Side-chain swaps in a minibinder against a DUF4231 domain-containing protein

The target, a DUF4231 domain-containing protein from Enterobacterales: MYKLTKIVEMTNLKITKMKSKVRNTKRKAITFRVLSLSLATLTTIFVGVGSEHLYFPFLPLITSAFLTLMVGLESYFSFQEQWNRQKFTLLKLYQLQNKLTLSDPNDSFEKEVLDSYVKEYLSIWDNDLSTWEKIQNQRNNNSKNENKP

The starting design, a 94-residue minibinder: SAELESELYDILEDFQDDVVDDFLDLFFEFLAELAEIFAEASKGGDEDEAEDKIAKLIVKYVIKLLDKFIKRLADFRNEVAETVELFKELEEDQ

Here is the predicted structure of the unmutated complex.
């Protein structure tokens, strides 16, 4: 069904796309973390100074509302965990790429060798989906625990 | 098929990434306009007028966010439909 050249092409395409995903998820994880820490620090400072000493007495309310939003979005999207998942999947794709690059051309014509590469390729995505599902389940459980002491 | 499932999962993740990017873009735009309202108010503006401008700004950006989301959802639906149709054509050729 698949030729070795097809598997190499598919693997290289997925590596390129996954590299972009890793970068984007990293940027989001950093952005939300920096925003959360900055808003928490500002909220603490404004509360500590006291509303009678602030030019805009409602500033702590605004910064705390944005802090709650950023923490909530960070918790829902799980950027750190998704970034780790994507890095791991990218590593597995690189490992497969290395196997394909070092493959003996004579061995690559055997159906059993080609079937093993196809099976490994598909298993990478099965594992990626399984990890994604685990992250979703952990998020749901954390939400329930936050509602109960 | 596993190939179709993998492509649909990829489309879904891209959609979520785009929605988050749109949100961040709009959030920073909102913050810039909010900073302008605070700056004008600090130059002797009325506090009640500033609160009214902030309320209107929130409504403006909620509408912008919903508009962006609806457009992203339409693009997502079209991409899923095209991908499913492509895989149907491949199965028929077998």
């Amino acid at each position: 069904m698949y030729k070795l050249t097809k598997i190499v092409e598919m693997t290289n395409l997925k590596i390129t796309k996954m590299k972009s995903k890793v970068r984007n998820t990293k940027r989001k994880a950093i952005t939300f973390r920096v925003l959360s820490l900055s808003l928490a620090t500002l909220t603490t400072i404004f509360v500590g100074v006291g509303s009678e000493h602030l030019y805009f007495p409602f500033l702590p309310l605004i910064t705390s509302a944005f802090l709650t939003l950023m923490v909530g979005l960070e918790s829902y999207f799980s950027f750190q965990e998704q970034w780790n998942r994507q890095k791991f999947t990218l590593l597995k794709l690189y490992q497969l790429q290395n196997k394909l690059t070092l493959s003996d051309p004579n061995d690559s014509f055997e159906k059993e060798v080609l079937d093993s590469y196809v099976k490994e390729y598909l298993s990478i995505w099965d594992n990626d989906l399984s990890t994604w599902e685990k992250i979703q389940n952990q998020r749901n459980n954390n939400s329930k625990n936050e509602n109960k002491p | 098929s596993a190939e179709l499932e993998s492509e649909l999962y990829d489309i879904l993740e891209d959609f979520q990434d785009d929605v988050v990017d749109d949100f961040l873009d709009l959030f920073f735009e909102f913050l810039a306009e909010l900073a302008e309202i605070f700056a004008e108010a600090s130059k002797g503006g009325d506090e009640d007028e500033a609160e009214d401008k902030i309320a209107k700004l929130i409504v403006k950006y909620v509408i912008k966010l919903l508009d962006k989301f609806i457009k992203r959802l339409a693009d997502f639906r079209n991409e899923v439909a095209e991908t499913v149709e492509l895989f149907k054509e491949l199965e028929e050729d077998q």

The site was long and mostly helical. At one end lay the target's Trp125, Leu129 and Trp132, beside a charged patch of Lys17, Lys21, Lys28 and Arg85. A hydrophobic stretch around Phe32, Leu35, Phe66 and Met70 led on to Tyr55, Phe56 and Phe58 at the far end. The binder laid its first helix along all of this. All structures and binding changes here came from a prediction model's view of each variant's interface, and none was measured.

Trial 1 swapped binder glutamate 5 to tryptophan, tyrosine 9 to glutamine, glutamate 13 to histidine and phenylalanine 23 to tryptophan. Following these swaps, the binder was predicted to bind far more weakly, with no reliable placement on the target. Tyr9 had rested on target Leu129 and Trp132, Glu13 had paired with target Lys21 and Arg85, and Phe23 had sat among target Phe32, Leu69, Met70 and Leu73. Lost packing, lost charge or crowding could each have been responsible.

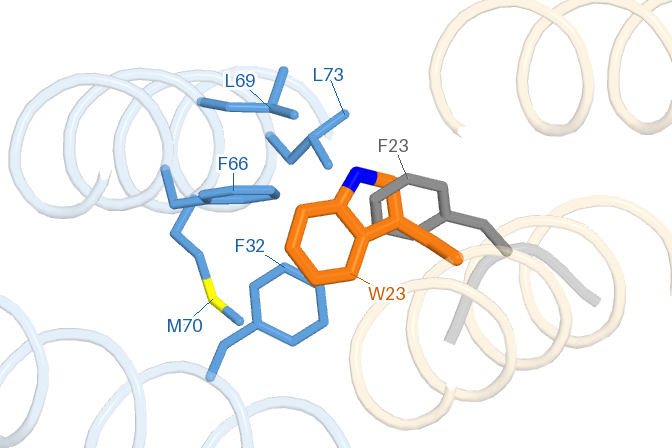
Binder phenylalanine 23 to tryptophan by target Phe32, Leu69, Met70 and Leu73, with the old side chain gray, the new one orange and target residues blue. Here and below, any dashes link polar atoms that lie close in one sampled model; the text counts only contacts that most of the models share.

Trial 2, again from the starting design, changed tyrosine 9 to histidine, phenylalanine 27 to tyrosine, phenylalanine 30 to leucine and serine 42 to glutamine. With these introduced, predicted affinity fell sharply, and no trustworthy complex emerged. Both phenylalanines had leaned on target Phe66, and Phe27 on Met70 too. A hydroxyl in that oily patch may have been costly, as may the smaller, more polar ring at 9.

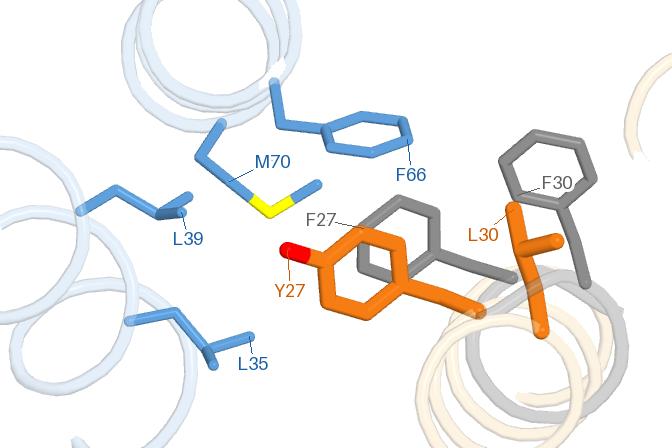
Binder phenylalanine 27 to tyrosine and phenylalanine 30 to leucine, near target Phe66 and Met70.

Trial 3 took glutamate 5 to isoleucine, tyrosine 9 to proline, alanine 41 to glycine and leucine 57 to alanine. What these produced was weaker modelled binding. Pro9 still reached target Leu129 but not Trp132, and Gly41 lost alanine's packing on target Phe56 while making a backbone hydrogen bond to Tyr55. Proline also strains helices, so it was a plausible culprit, though it was not tested alone.

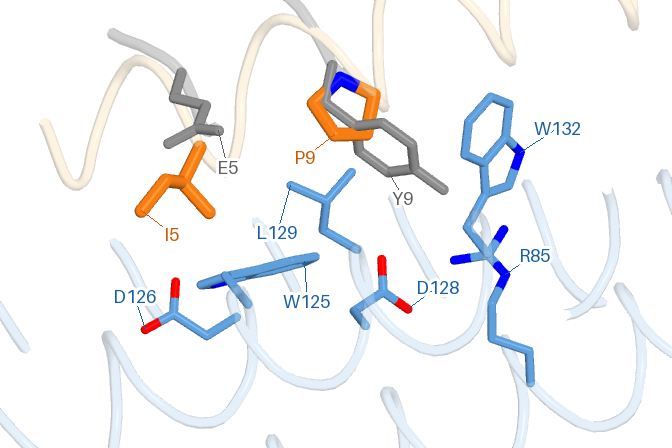
Binder tyrosine 9 to proline and glutamate 5 to isoleucine, near target Asp126, Leu129 and Trp132.

Trial 4 changed aspartate 14 to asparagine and phenylalanine 28 to tryptophan. When these were applied, the hold on the target was expected to weaken. Neutral Asn14 gave up the salt bridge to target Lys17, and Trp28, despite its size, only grazed target Leu35, where phenylalanine had fitted snugly. Either loss could explain it.

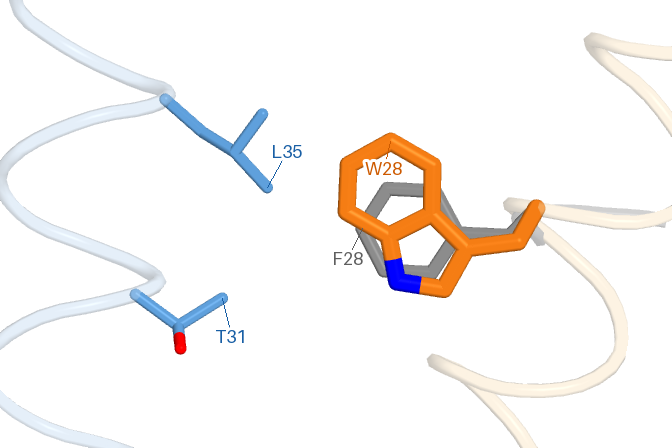
Binder phenylalanine 28 to tryptophan, beside target Thr31 and Leu35.

Trial 5 swapped serine 6 to tyrosine. Following this, the binder was predicted to bind more strongly, and the variant became the best design so far. Serine had hardly reached target Trp125, whereas tyrosine lay against Trp125, Asp126 and Leu129 and hydrogen-bonded to Asp126. A ring tipped with a hydroxyl seemed well suited to a surface mixing hydrophobic and acidic side chains.

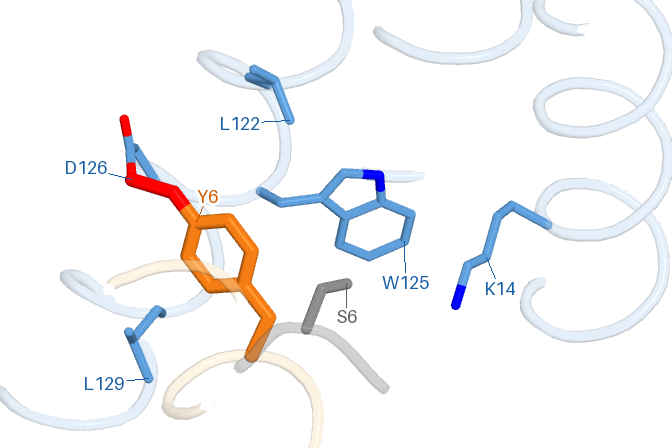
Binder serine 6 to tyrosine, near target Trp125, Asp126 and Leu129.

Trial 6 kept Tyr6 and changed tyrosine 9 to phenylalanine and phenylalanine 30 to methionine. With these introduced, computed affinity rose, and both were carried forward. Phe9 gave up a hydrogen bond to target Asp128 but stayed on Leu129 and Trp132 and also touched Arg85, suggesting that the ring mattered more than the hydroxyl. Met30 took over the contact with target Phe66. The gain could not be assigned to either swap.

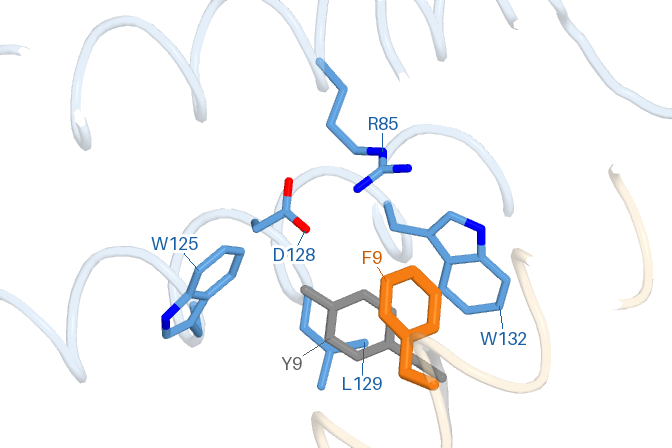
Binder tyrosine 9 to phenylalanine, among target Arg85, Asp128, Leu129 and Trp132.

Trial 7 swapped glutamate 3 to methionine and alanine 50 to threonine. What the pair produced was essentially unaltered predicted binding, so neither was kept. Neither original residue had a steady contact. Met3 reached target Leu122 and Thr50 brushed target Phe58, but these additions at the margins apparently counted for little.

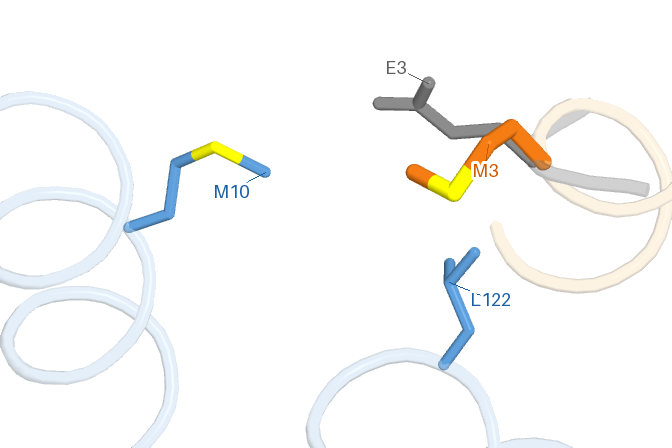
Binder glutamate 3 to methionine, near target Met10 and Leu122.

Trial 8 changed leucine 34 to isoleucine, phenylalanine 38 to leucine, isoleucine 54 to valine and glutamate 85 to alanine. When these were applied, binding was expected to strengthen, and this became the best design so far. Ile34 settled onto target Phe66, which leucine had only skimmed, and binder Ile58 joined it there. Leu38 kept target Phe56 and Phe58 but lost Leu59, Val54 loosened from Phe58, and binder position 85 stayed off the interface. Closer packing around Phe66 may have outweighed those losses.

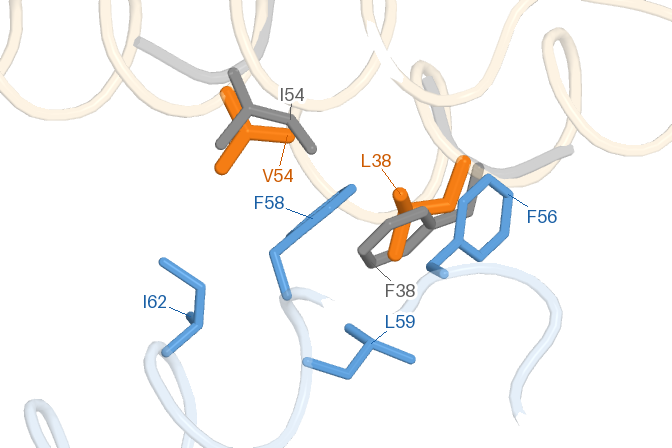
Binder phenylalanine 38 to leucine and isoleucine 54 to valine, near target Phe56, Phe58, Leu59 and Ile62.

Trial 9 swapped leucine 12 to tyrosine. Following this, the binder was predicted to bind about as strongly as before, and leucine stayed. Both side chains rested on target Trp132, so the ring seemingly offered nothing extra.

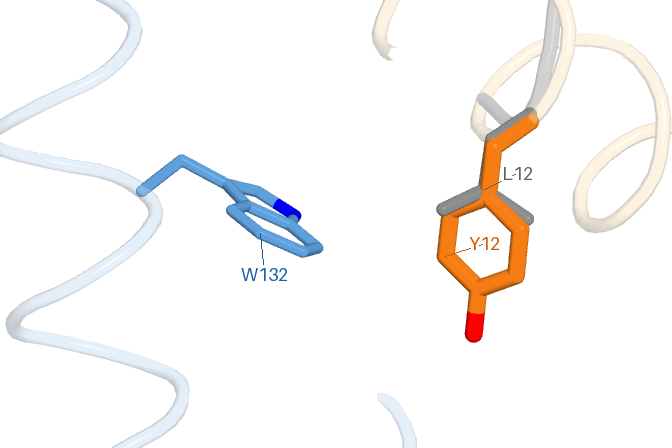
Binder leucine 12 to tyrosine, beside target Trp132.

Trial 10 changed phenylalanine 27 to asparagine and serine 42 to glycine. With these introduced, modelled affinity fell steeply. Phe27 had spanned target Leu35, Phe66 and Met70, whereas the small, polar asparagine scarcely met Phe66, and binder Ile34 and Ile58 lost their grip on that ring too. Position 42 only brushed target Tyr55 and Phe56 either way, making the swap at 27 the likelier cause.

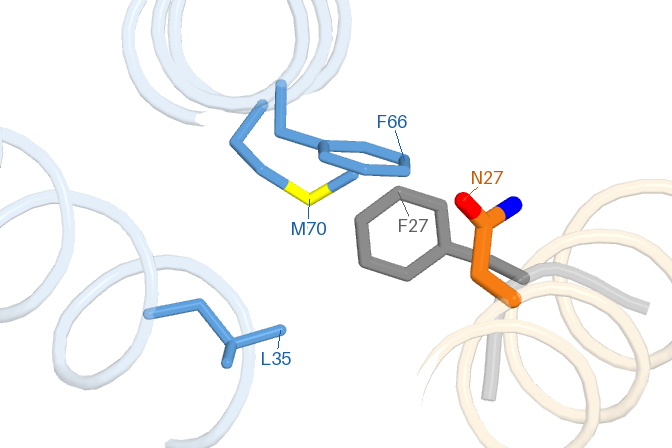
Binder phenylalanine 27 to asparagine, facing target Leu35, Phe66 and Met70.

Trial 11 took phenylalanine 9 to glutamate, glutamate 13 to threonine, phenylalanine 27 to leucine and glutamate 47 to glutamine. What came of these was far weaker predicted binding, with no dependable docked structure. The swaps put a charge where a ring had met target Leu129 and Trp132, removed the acid paired with target Lys21 and Arg85, and shrank the side chain at 27. Glu47 had lain against target Phe56 and Pro57. Their separate effects could not be untangled.

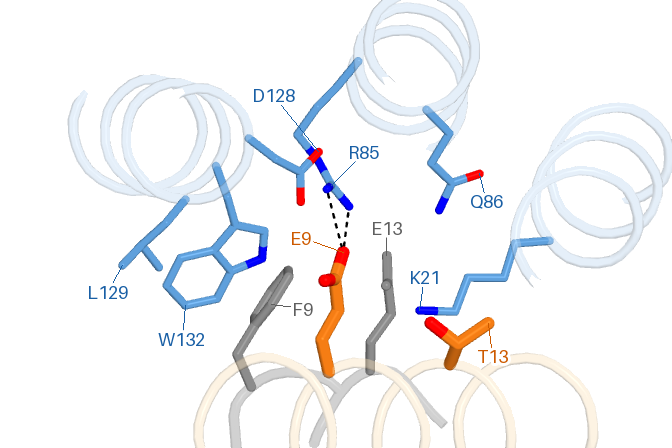
Binder phenylalanine 9 to glutamate and glutamate 13 to threonine, near target Lys21, Arg85, Leu129 and Trp132.

Trial 12 changed alanine 50 to threonine, leucine 66 to alanine, glutamate 91 to alanine and glutamate 92 to lysine. When these were applied, binding was expected to persist much as it was, and none was kept. Thr50 added target Phe58 to alanine's contact with Phe56, again without evident benefit. The other positions had no lasting contact with the target.

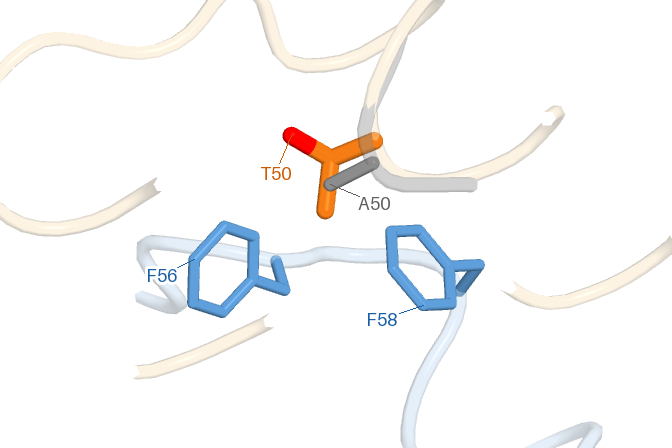
Binder alanine 50 to threonine, beside target Phe56 and Phe58.

Trial 13 swapped serine 42 to isoleucine. Following this, predicted binding was about as strong as before, so serine remained. Isoleucine pressed against target Tyr55 and Phe56, which serine had just grazed, but extra packing on this loop seemed to matter little.

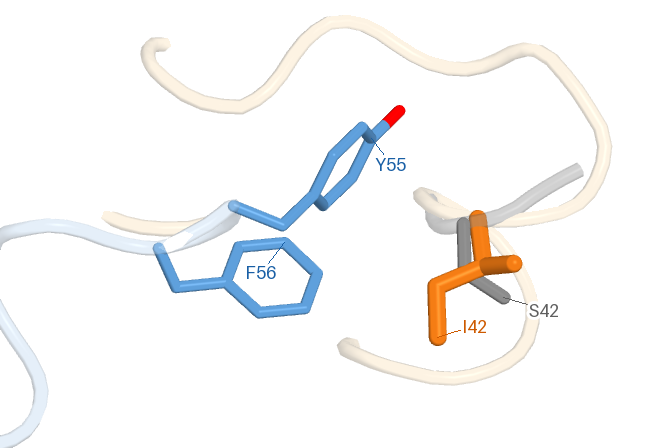
Binder serine 42 to isoleucine, beside target Tyr55 and Phe56.

Trial 14 changed alanine 41 to glycine. With this introduced, computed affinity held roughly steady, and alanine was retained. Glycine lost the packing on target Phe56 but kept the backbone hydrogen bond to Tyr55. The methyl group looked dispensable, which hinted that trial 3's decline came from its other swaps.

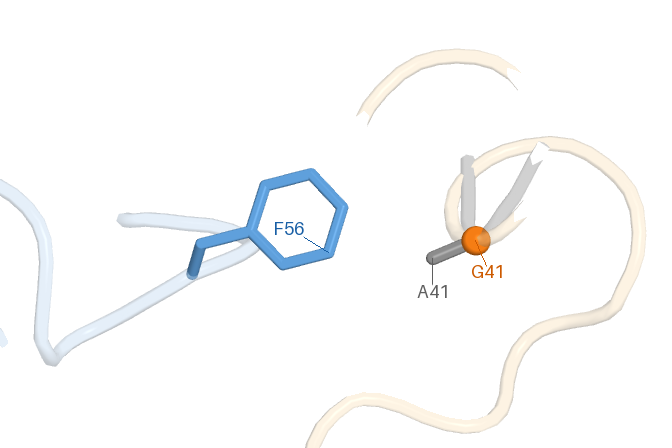
Binder alanine 41 to glycine, next to target Phe56.

Trial 15 swapped aspartate 10 to tyrosine, glutamate 13 to glutamine, aspartate 17 to serine and glutamate 51 to methionine. What these produced was weaker modelled binding. The binder's salt bridges from 10, 13 and 17 to target Lys17, Lys21, Arg85 and Lys28 vanished, as did that from its unchanged Asp14. Gln13 and Ser17 still made hydrogen bonds, and Met51 stayed on target Phe58. Neutral partners were probably poor substitutes for acids against this basic patch.

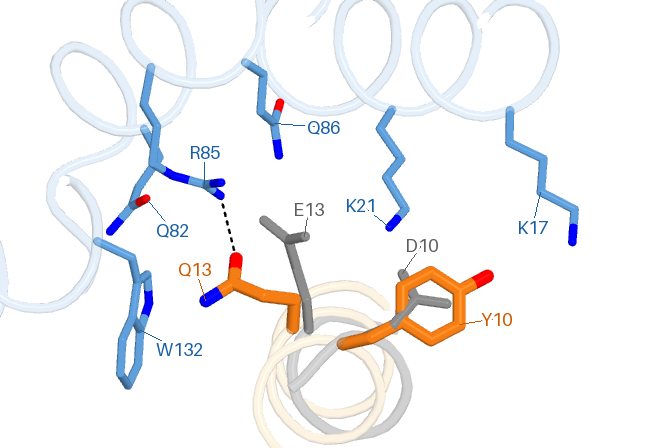
Binder glutamate 13 to glutamine and aspartate 10 to tyrosine, near target Lys17, Lys21, Arg85 and Gln86.

Trial 16 changed alanine 32 to aspartate. When this was applied, binding was expected to stay about the same, and the swap was dropped. Neither side chain made steady contact with the target, so the added charge presumably had no partner.

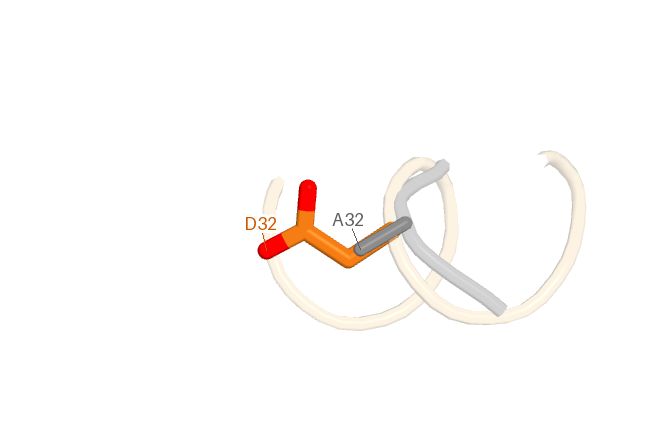
Binder alanine 32 to aspartate, with no target residue close enough to be drawn.

The best design overall came from trial 8 and was predicted to bind far better than the start, with a confidently modelled interface. It carried binder Tyr6, Phe9, Met30, Ile34, Leu38, Val54 and Ala85.

Its sequence: SAELEYELFDILEDFQDDVVDDFLDLFFEMLAEIAEILAEASKGGDEDEAEDKVAKLIVKYVIKLLDKFIKRLADFRNEVAETVALFKELEEDQ

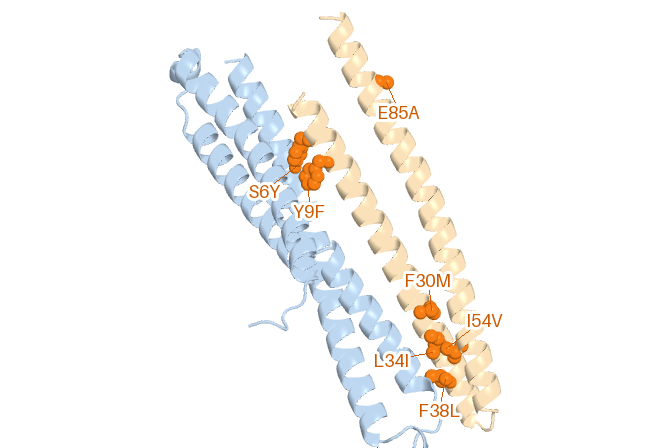
The whole final complex, with the target pale blue, the binder pale orange and side chains that differ from the start as orange spheres.

The predictions favored a long binder helix matched to each zone of the target. Against target Trp125, Leu129 and Trp132, that meant aromatic rings at binder 6 and 9, with Tyr6 the only gain traced to a single swap. Against the target's lysines and Arg85, it meant acids at binder 10, 13, 14 and 17, alongside the untested Asp21. Along the hydrophobic stretch, the best design kept binder Val20, Leu24 and phenylalanines at 23, 27 and 28, and gathered Met30, Leu31, Ile34 and Ile58 around target Phe66. Binder Leu38 sufficed against target Phe56 and Phe58, and more bulk nearby at 42 or 50 brought no predicted gain.

The things to avoid, all inferred from combined swaps, were neutralizing those acids, putting proline or a small polar or charged residue at binder 9, replacing Phe27, and enlarging Phe23 or Phe28 to tryptophan.